Tuning a minibinder against a Pedobacter GOLD domain-containing protein

The target was a GOLD domain-containing protein from Pedobacter, possibly just one domain of it: MRILRNILFLSFSIIMLSSCNPIGEKLAEISLEGDGIATVDNINLKKGDVISIWTKVIEKDDSYTSKSGIRYNIECNGKSILFDSLNVNITEHVINSKKLDDSYIQSSSEKDSTVYYTMHQYETESKKFTAPIDGKYSFDFKPKRNQGSSFQDTKLAVILRKP

The starting design was this 74-residue minibinder: LHFPPPIFEAAARLVREFAELAPRARDRAELRRLRRRALRGVRSSLERRGVSLDAIAREMRVVIRYINEIEDAL

The two are predicted to dock like this:
């Protein structure tokens, strides 16, 4: 009786944990702040494991003029197996949206004024990747930005999850 | 022809207005102002409806795709 109750409780707890995190376990988050390559190394996968690649976006209202993208390369055991682009503007899954109000001081020859603005943050599932073989994987990401001040208005990060 | 996903009706009206005005923009600065006006209008309309932030973010991504396709056709 007590052993069966404990087994049932453990099984129920496992089910509840799965329901509490339906988007999967976060393996990594890496910021794309610079123009360089951002790399996530040492991800051990078995053939058939799925990795969801999420884009985290933080942007000002008016930065919607940007046509940003992310180029990626996936290596397994040191060999490139996939090189492509993420479309950060097309997705069916959007989560963790936040509104971040902020301000800065704008100086002029006559006086300072406070400028208020809103930053919008969200995460979107941009790709599912299925490991074709067992191995040690690495993921390289590089932002593809249209030029101009809009880069300062949009910040990107990548989140890897295992569903 | 490819039909994009359904969008909120007020957003569709604002995107159509952008599509009518964008070819007449005199320079890139005017085009950016028209784009910003359309996108701010869509966000404001969604905020007035009281939908979730996730729903707003999703709709804004759809509208941006429409706007980008219109610009690419110019």
């Amino acid at each position: 009786m007590r052993i069966l109750r404990n087994i049932l409780f453990l099984s129920f707890s496992i089910i509840m944990l799965s329901s509490c995190n339906p988007i999967g376990e976060k393996l990594a988050e890496i910021s794309l702040e610079g123009d360089g390559i951002a790399t996530v190394d040492n991800i051990n996968l078995k053939k058939g494991d799925v990795i969801s690649i999420w884009t985290k976006v933080i942007e000002k209202d008016d930065s919607y003029t940007s046509k940003s993208g992310i180029r990626y390369n996936i290596e397994c055991n040191g060999k490139s197996i996939l090189f492509d682009s993420l479309n950060v503007n097309i997705t069916e899954h959007v989560i963790n949206s936040k509104k971040l109000d902020d301000s800065y001081i704008q100086s002029s020859s006559e006086k300072d004024s406070t400028v208020y603005y809103t930053m919008h943050q969200y995460e979107t599932e941009s790709k599912k990747f299925t490991a074709p073989i067992d191995g040690k994987y690495s993921f390289d990401f590089k932002p593809k930005r249209n030029q101009g001040s809009s880069f300062q208005d949009t910040k990107l990060a990548v989140i890897l999850r295992k569903p | 022809l490819h039909f994009p996903p359904p969008i909120f009706e007020a957003a569709a009206r604002l995107v159509r207005e952008f599509a009518e005005l964008a070819p007449r923009a005199r320079d890139r600065a005017e085009l950016r102002r028209l784009r910003r006006r359309a996108l701010r209008g869509v966000r404001s309309s969604l905020e007035r409806r009281g939908v979730s932030l996730d729903a707003i973010a999703r709709e804004m991504r759809v509208v941006i795709r429409y706007i980008n396709e219109i610009e690419d056709a110019l």

All structures and binding effects described here were computed predictions, not measurements.

The first trial changed A to T at position 57, in the binder's third helix, and predicted binding was stronger. Alanine had rested against the target's Y122. Threonine kept that contact, reached the target's V94 and hydrogen bonded to its S97. A methyl group paired with a hydroxyl probably suited this partly greasy, partly polar patch. This design became the reference, the best so far and the base for further mutations.

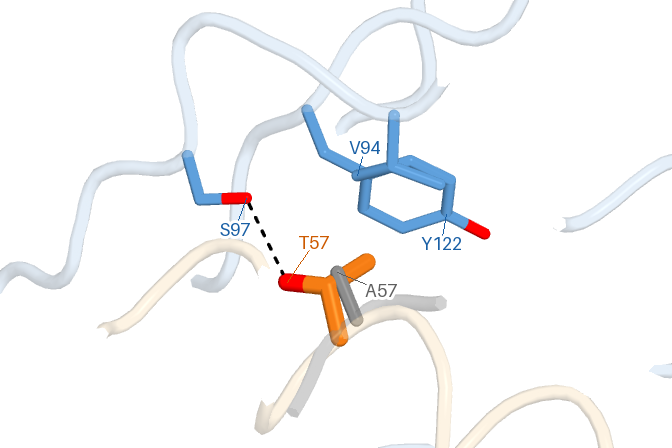
A to T at position 57 with the target's V94, S97 and Y122, showing the old side chain in gray, the new one in orange and target residues in blue. These views use one predicted model apiece and draw its polar contacts as dashes; only those that persist from model to model count as bonds in the text.

Next came D to T at position 54, in the same helix, and the design ranked far lower. Aspartate had lain against the target's V94 and I95, hydrogen bonding to the backbone of N96 and S97 and to the S97 side chain. With threonine, no reliable binding pose emerged. Its branched shape and shorter polar reach may have been unable to reproduce those bonds.

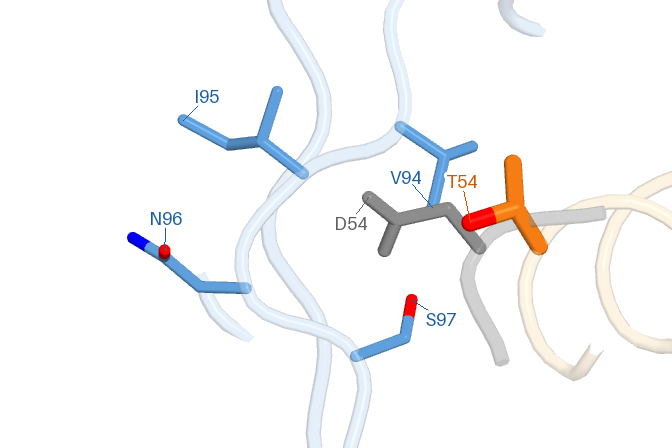
D to T at position 54 with the target's V94, I95, N96 and S97.

With R to T at position 36, in the second helix, predicted binding was essentially unchanged. Arginine had formed a salt bridge with the target's D61, whereas threonine made no lasting contact. That charge pair apparently added little, and the reference kept its arginine.

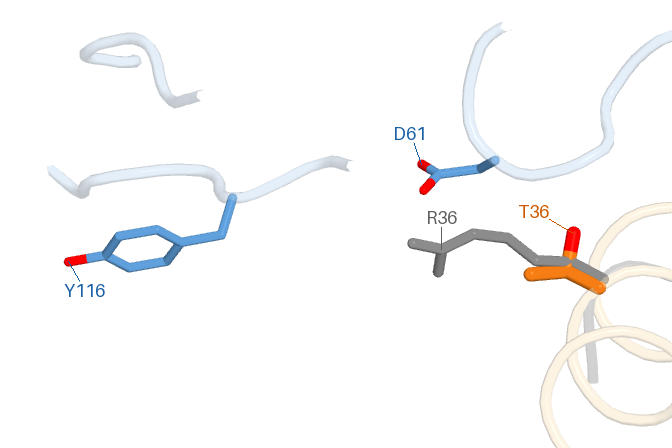
R to T at position 36 with the target's D61 and Y116.

One turn along, L to A at position 39 was expected to reduce affinity sharply. Leucine had leaned on the target's D62, and the alanine variant could not be placed on the target with confidence. Leucine's bulk may have helped seat the helix against this loop, although so modest a contact did not fully explain the loss.

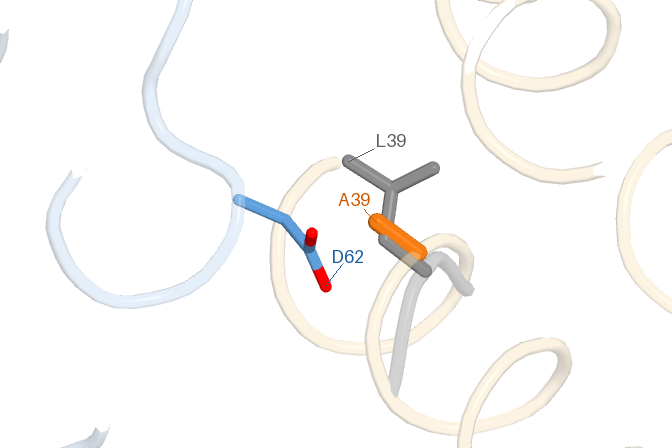
L to A at position 39 with the target's D62, the variant superimposed on the earlier design's pose.

The fifth trial put I to K at position 64, in the third helix, and predicted binding was much stronger. Isoleucine had only grazed the target's D62 and Y64. Lysine formed a salt bridge with the target's E59 and hydrogen bonded to the backbone of D61 and S63 and to the S63 side chain. A long side chain ending in a positive charge seemed well matched to this cluster of oxygen atoms.

The pose also shifted. The binder's R35 gained backbone hydrogen bonds to the target's D62 and S63, while salt bridges from binder residues R36, R43 and E47 were lost or changed partners. This design, carrying T57 and K64, became the reference.

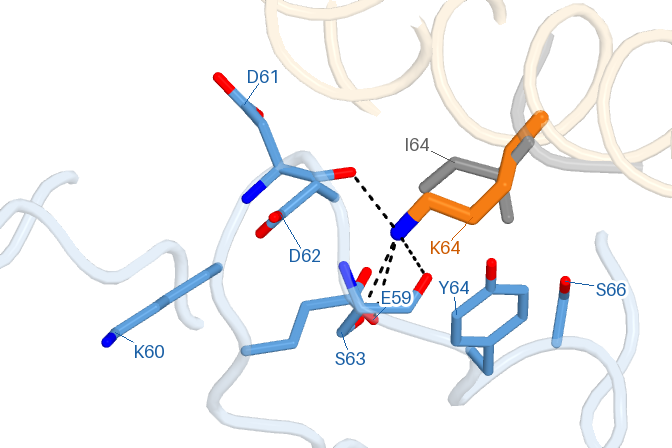
I to K at position 64 with the target's loop from E59 to S63, plus Y64 and S66.

Changing R to I at position 35, in the second helix, left predicted binding much weaker. Arginine had hydrogen bonded to the backbone of the target's D62 and S63 and packed against D62 and Y64. Isoleucine, with no polar tip, kept only the Y64 contact. A new salt bridge from the binder's R40 to the target's D62 evidently did not compensate.

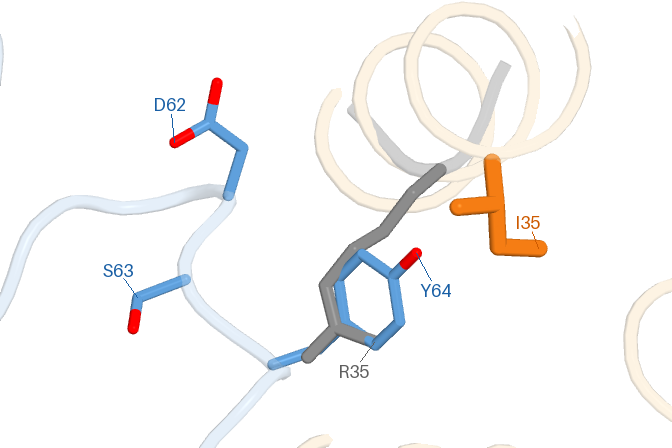
R to I at position 35 with the target's D62, S63 and Y64.

For D to N at position 54, predicted binding stayed about level. Asparagine preserved the packing on the target's V94 and I95 and the hydrogen bonds to S97, though not the bond to the N96 backbone. Set beside the threonine result, this suggested that aspartate's shape and hydrogen bonding mattered more than its charge. The reference retained D54.

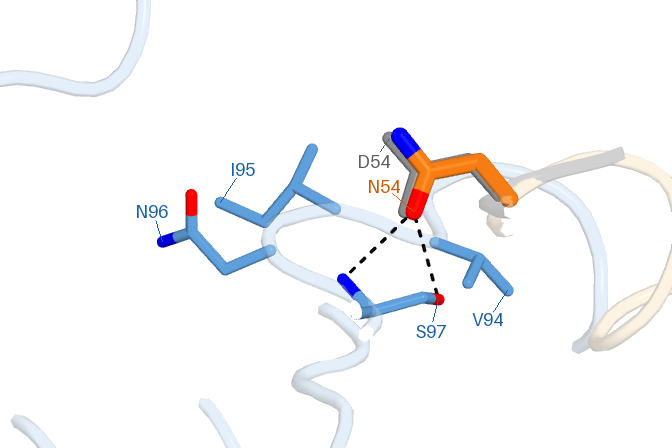
D to N at position 54 with the target's V94, I95, N96 and S97.

Next door, L to E at position 53 ranked about the same as the reference and was not kept. Both side chains rested on the target's S97, and glutamate gained no salt bridge with the nearby K98 or K99. The contact did not appear to require a hydrophobic residue.

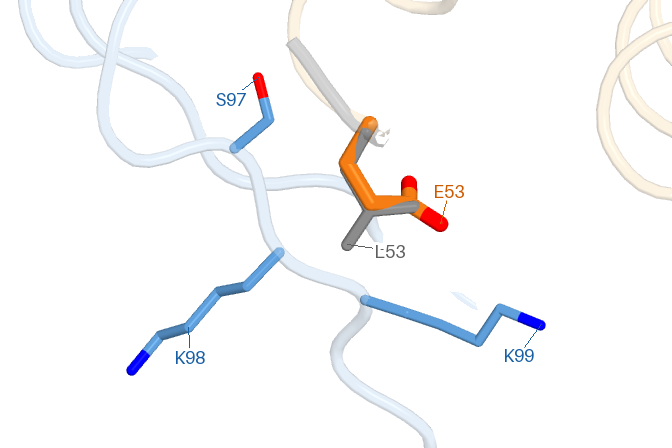
L to E at position 53 with the target's S97, K98 and K99.

Further along the third helix, R to N at position 65 made no real difference to predicted binding. Arginine had just brushed the target's N89, and asparagine brushed S66 and N89. Neither engaged the target firmly, so there was probably little to lose. The reference stood.

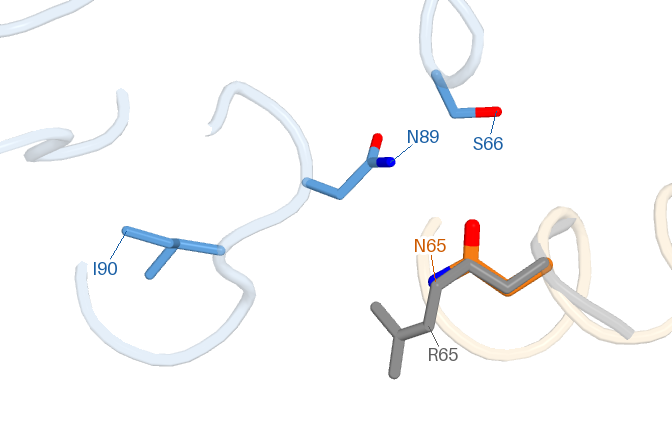
R to N at position 65 with the target's S66, N89 and I90.

The tenth trial reversed a charge, with R to E at position 36, and predicted binding was about unchanged. In the current reference, arginine packed against the target's D62 and formed a salt bridge with it. Glutamate kept the packing but put two negative charges close together. The contacts did not explain why that was tolerated, though exposure to water can soften such repulsion.

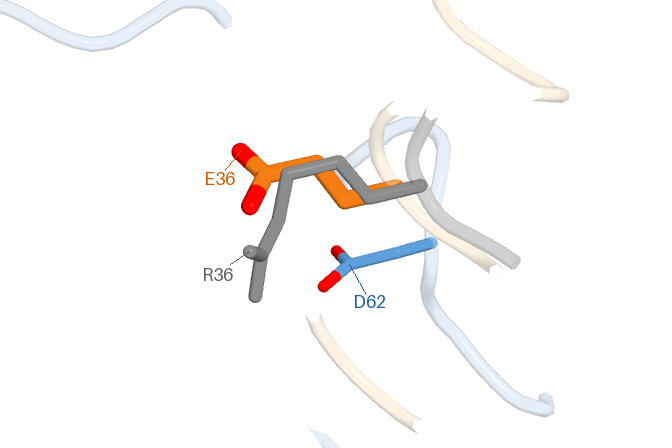
R to E at position 36 with the target's D62.

Likewise at that site, R to K at position 36 was expected to leave affinity much as it was. Lysine touched the target's D62 but, despite its positive charge, did not retain arginine's salt bridge. Again that bridge looked dispensable, and neither glutamate nor lysine was carried forward.

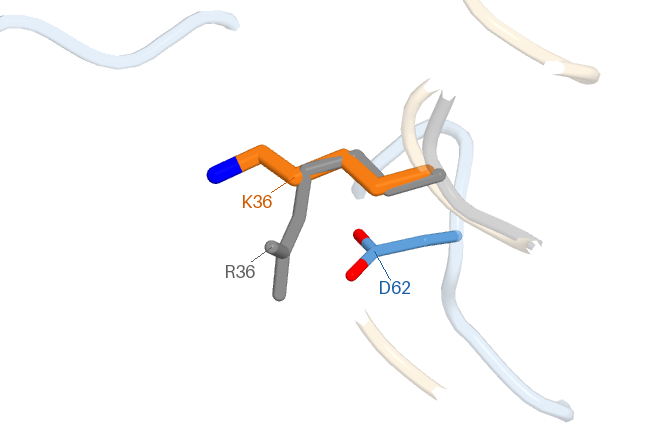
R to K at position 36 with the target's D62.

When the mutation was K to M at position 64, the design ranked far lower. Methionine merely packed against the target's S66, giving up lysine's salt bridge to E59 and hydrogen bonds to D61 and S63. The binder's R35 also lost its hold on the target's backbone. Since methionine is similarly long and flexible, the charged amino group was probably what counted.

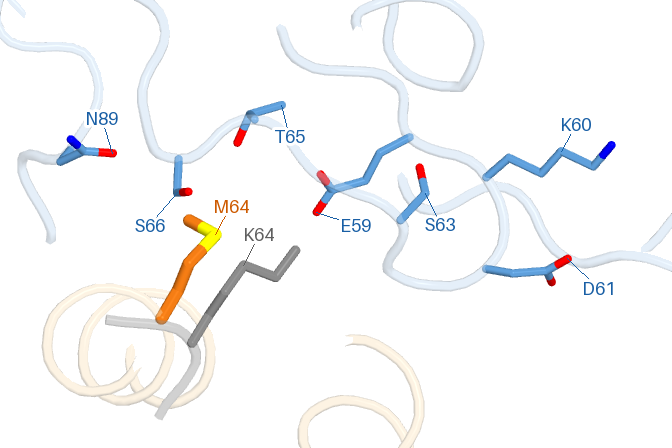
K to M at position 64 with target residues including E59, D61, S63 and S66.

Near the end of the third helix, E to Y at position 71 greatly reduced predicted binding. Glutamate had packed against the target's Y64 and hydrogen bonded to it. The tyrosine variant yielded no trustworthy pose, so its contacts could not be read. A bulky ring may have fitted poorly where a flexible hydrogen bond acceptor had served.

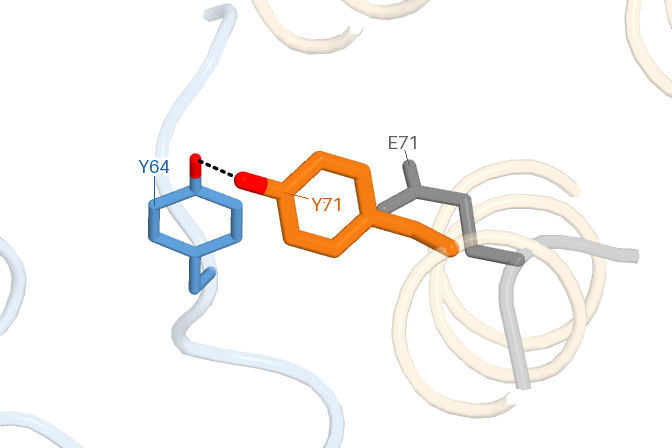
E to Y at position 71 with the target's Y64.

Back in the second helix, R to L at position 43 made predicted binding far weaker. Arginine had spanned the target's D61 and H120, packing on both, with a salt bridge to the first and a hydrogen bond to the second. Leucine scarcely reached either, and the binder's R35, R36 and L39 lost packing against the target's D61 and D62. Arginine's reach and polar tip likely steadied this whole stretch.

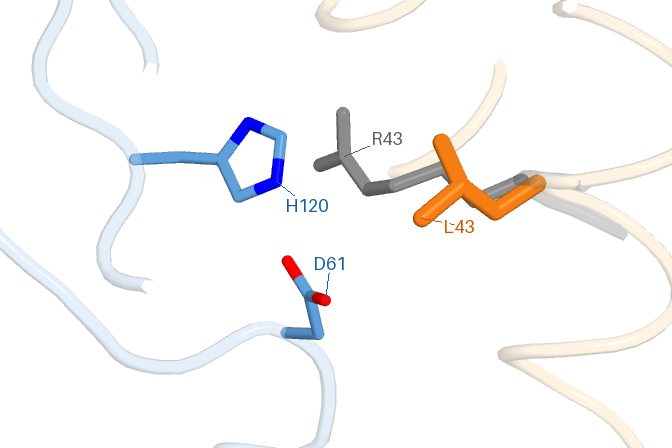
R to L at position 43 with the target's D61 and H120.

The mutation R to N at position 35 was expected to lower affinity substantially. Like isoleucine, asparagine touched only the target's Y64, losing arginine's bonds to the backbone of D62 and S63. The binder's K64 also lost hydrogen bonds to the target's D61 and S63. Polarity alone seemed insufficient without arginine's length or charge, and binder positions 35 and 64 appeared to support each other.

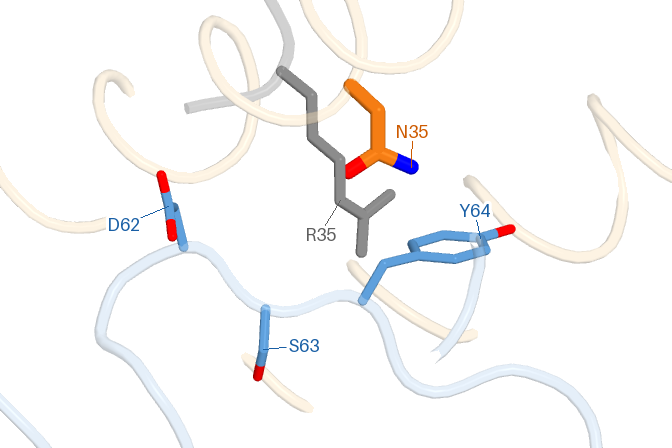
R to N at position 35 with the target's D62, S63 and Y64.

With K to G at position 64, predicted binding was much reduced. Glycine made no persistent contact in place of lysine's bonds to the target's E59, D61 and S63. The pose moved, and the binder's R35 and L39 lost contacts with the same loop. Glycine can also destabilize a helix, but the missing amino group was the feature it shared with isoleucine and methionine.

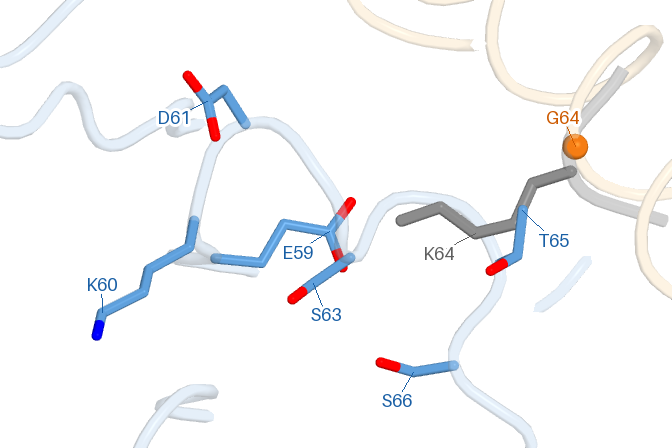
K to G at position 64 with target residues including E59, D61, S63 and S66.

Trimming R to A at position 36 left predicted binding about the same. Alanine still touched the target's D62, without the salt bridge. As with threonine, glutamate and lysine, the position seemed indifferent to size and charge, and the reference was unchanged.

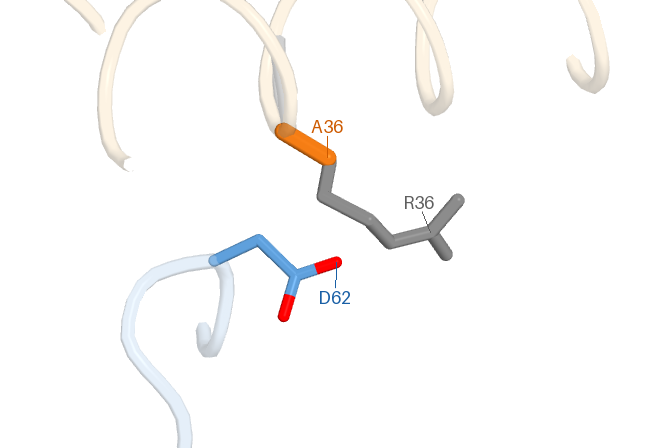
R to A at position 36 with the target's D62.

The best design overall came from the fifth trial and carried A to T at position 57 and I to K at position 64. It ranked far higher than the start, and its interface was predicted with confidence.

Its sequence was: LHFPPPIFEAAARLVREFAELAPRARDRAELRRLRRRALRGVRSSLERRGVSLDAITREMRVVKRYINEIEDAL

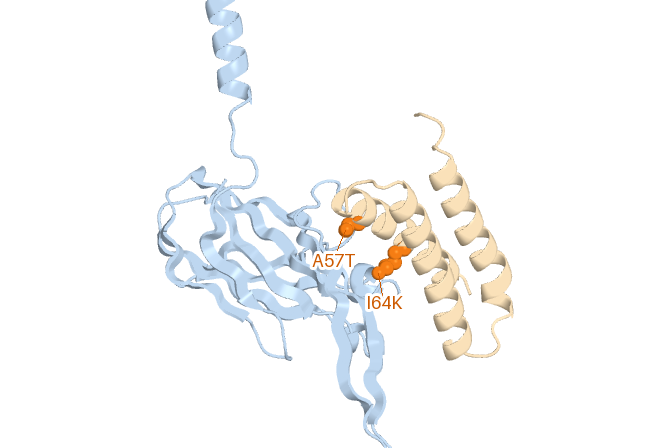
The whole final complex, with the target in pale blue, the binder in pale orange and side chains that differ from the start as orange spheres.

Above all, the predictions favored long, positively charged side chains around the target's acidic stretch from E59 to S63. The binder's K64 engaged E59 and nearby oxygens, R35 held the backbone, and R43 linked D61 to H120, with L39 supplying bulk against the loop. At the target's V94 to S97, they favored aspartate or asparagine at binder position 54 and threonine over alanine at 57. Glutamate at binder position 71 suited the target's Y64.

Binder positions 36, 53 and 65 tolerated the mutations tried, while other contact residues, including R61, went untested. The changes to avoid, by these predictions, were shorter or uncharged replacements at 35, 43 and 64, alanine at 39, threonine at 54 and tyrosine at 71. The side chains most worth protecting tended to be those making several complementary contacts at once, especially with the target's backbone.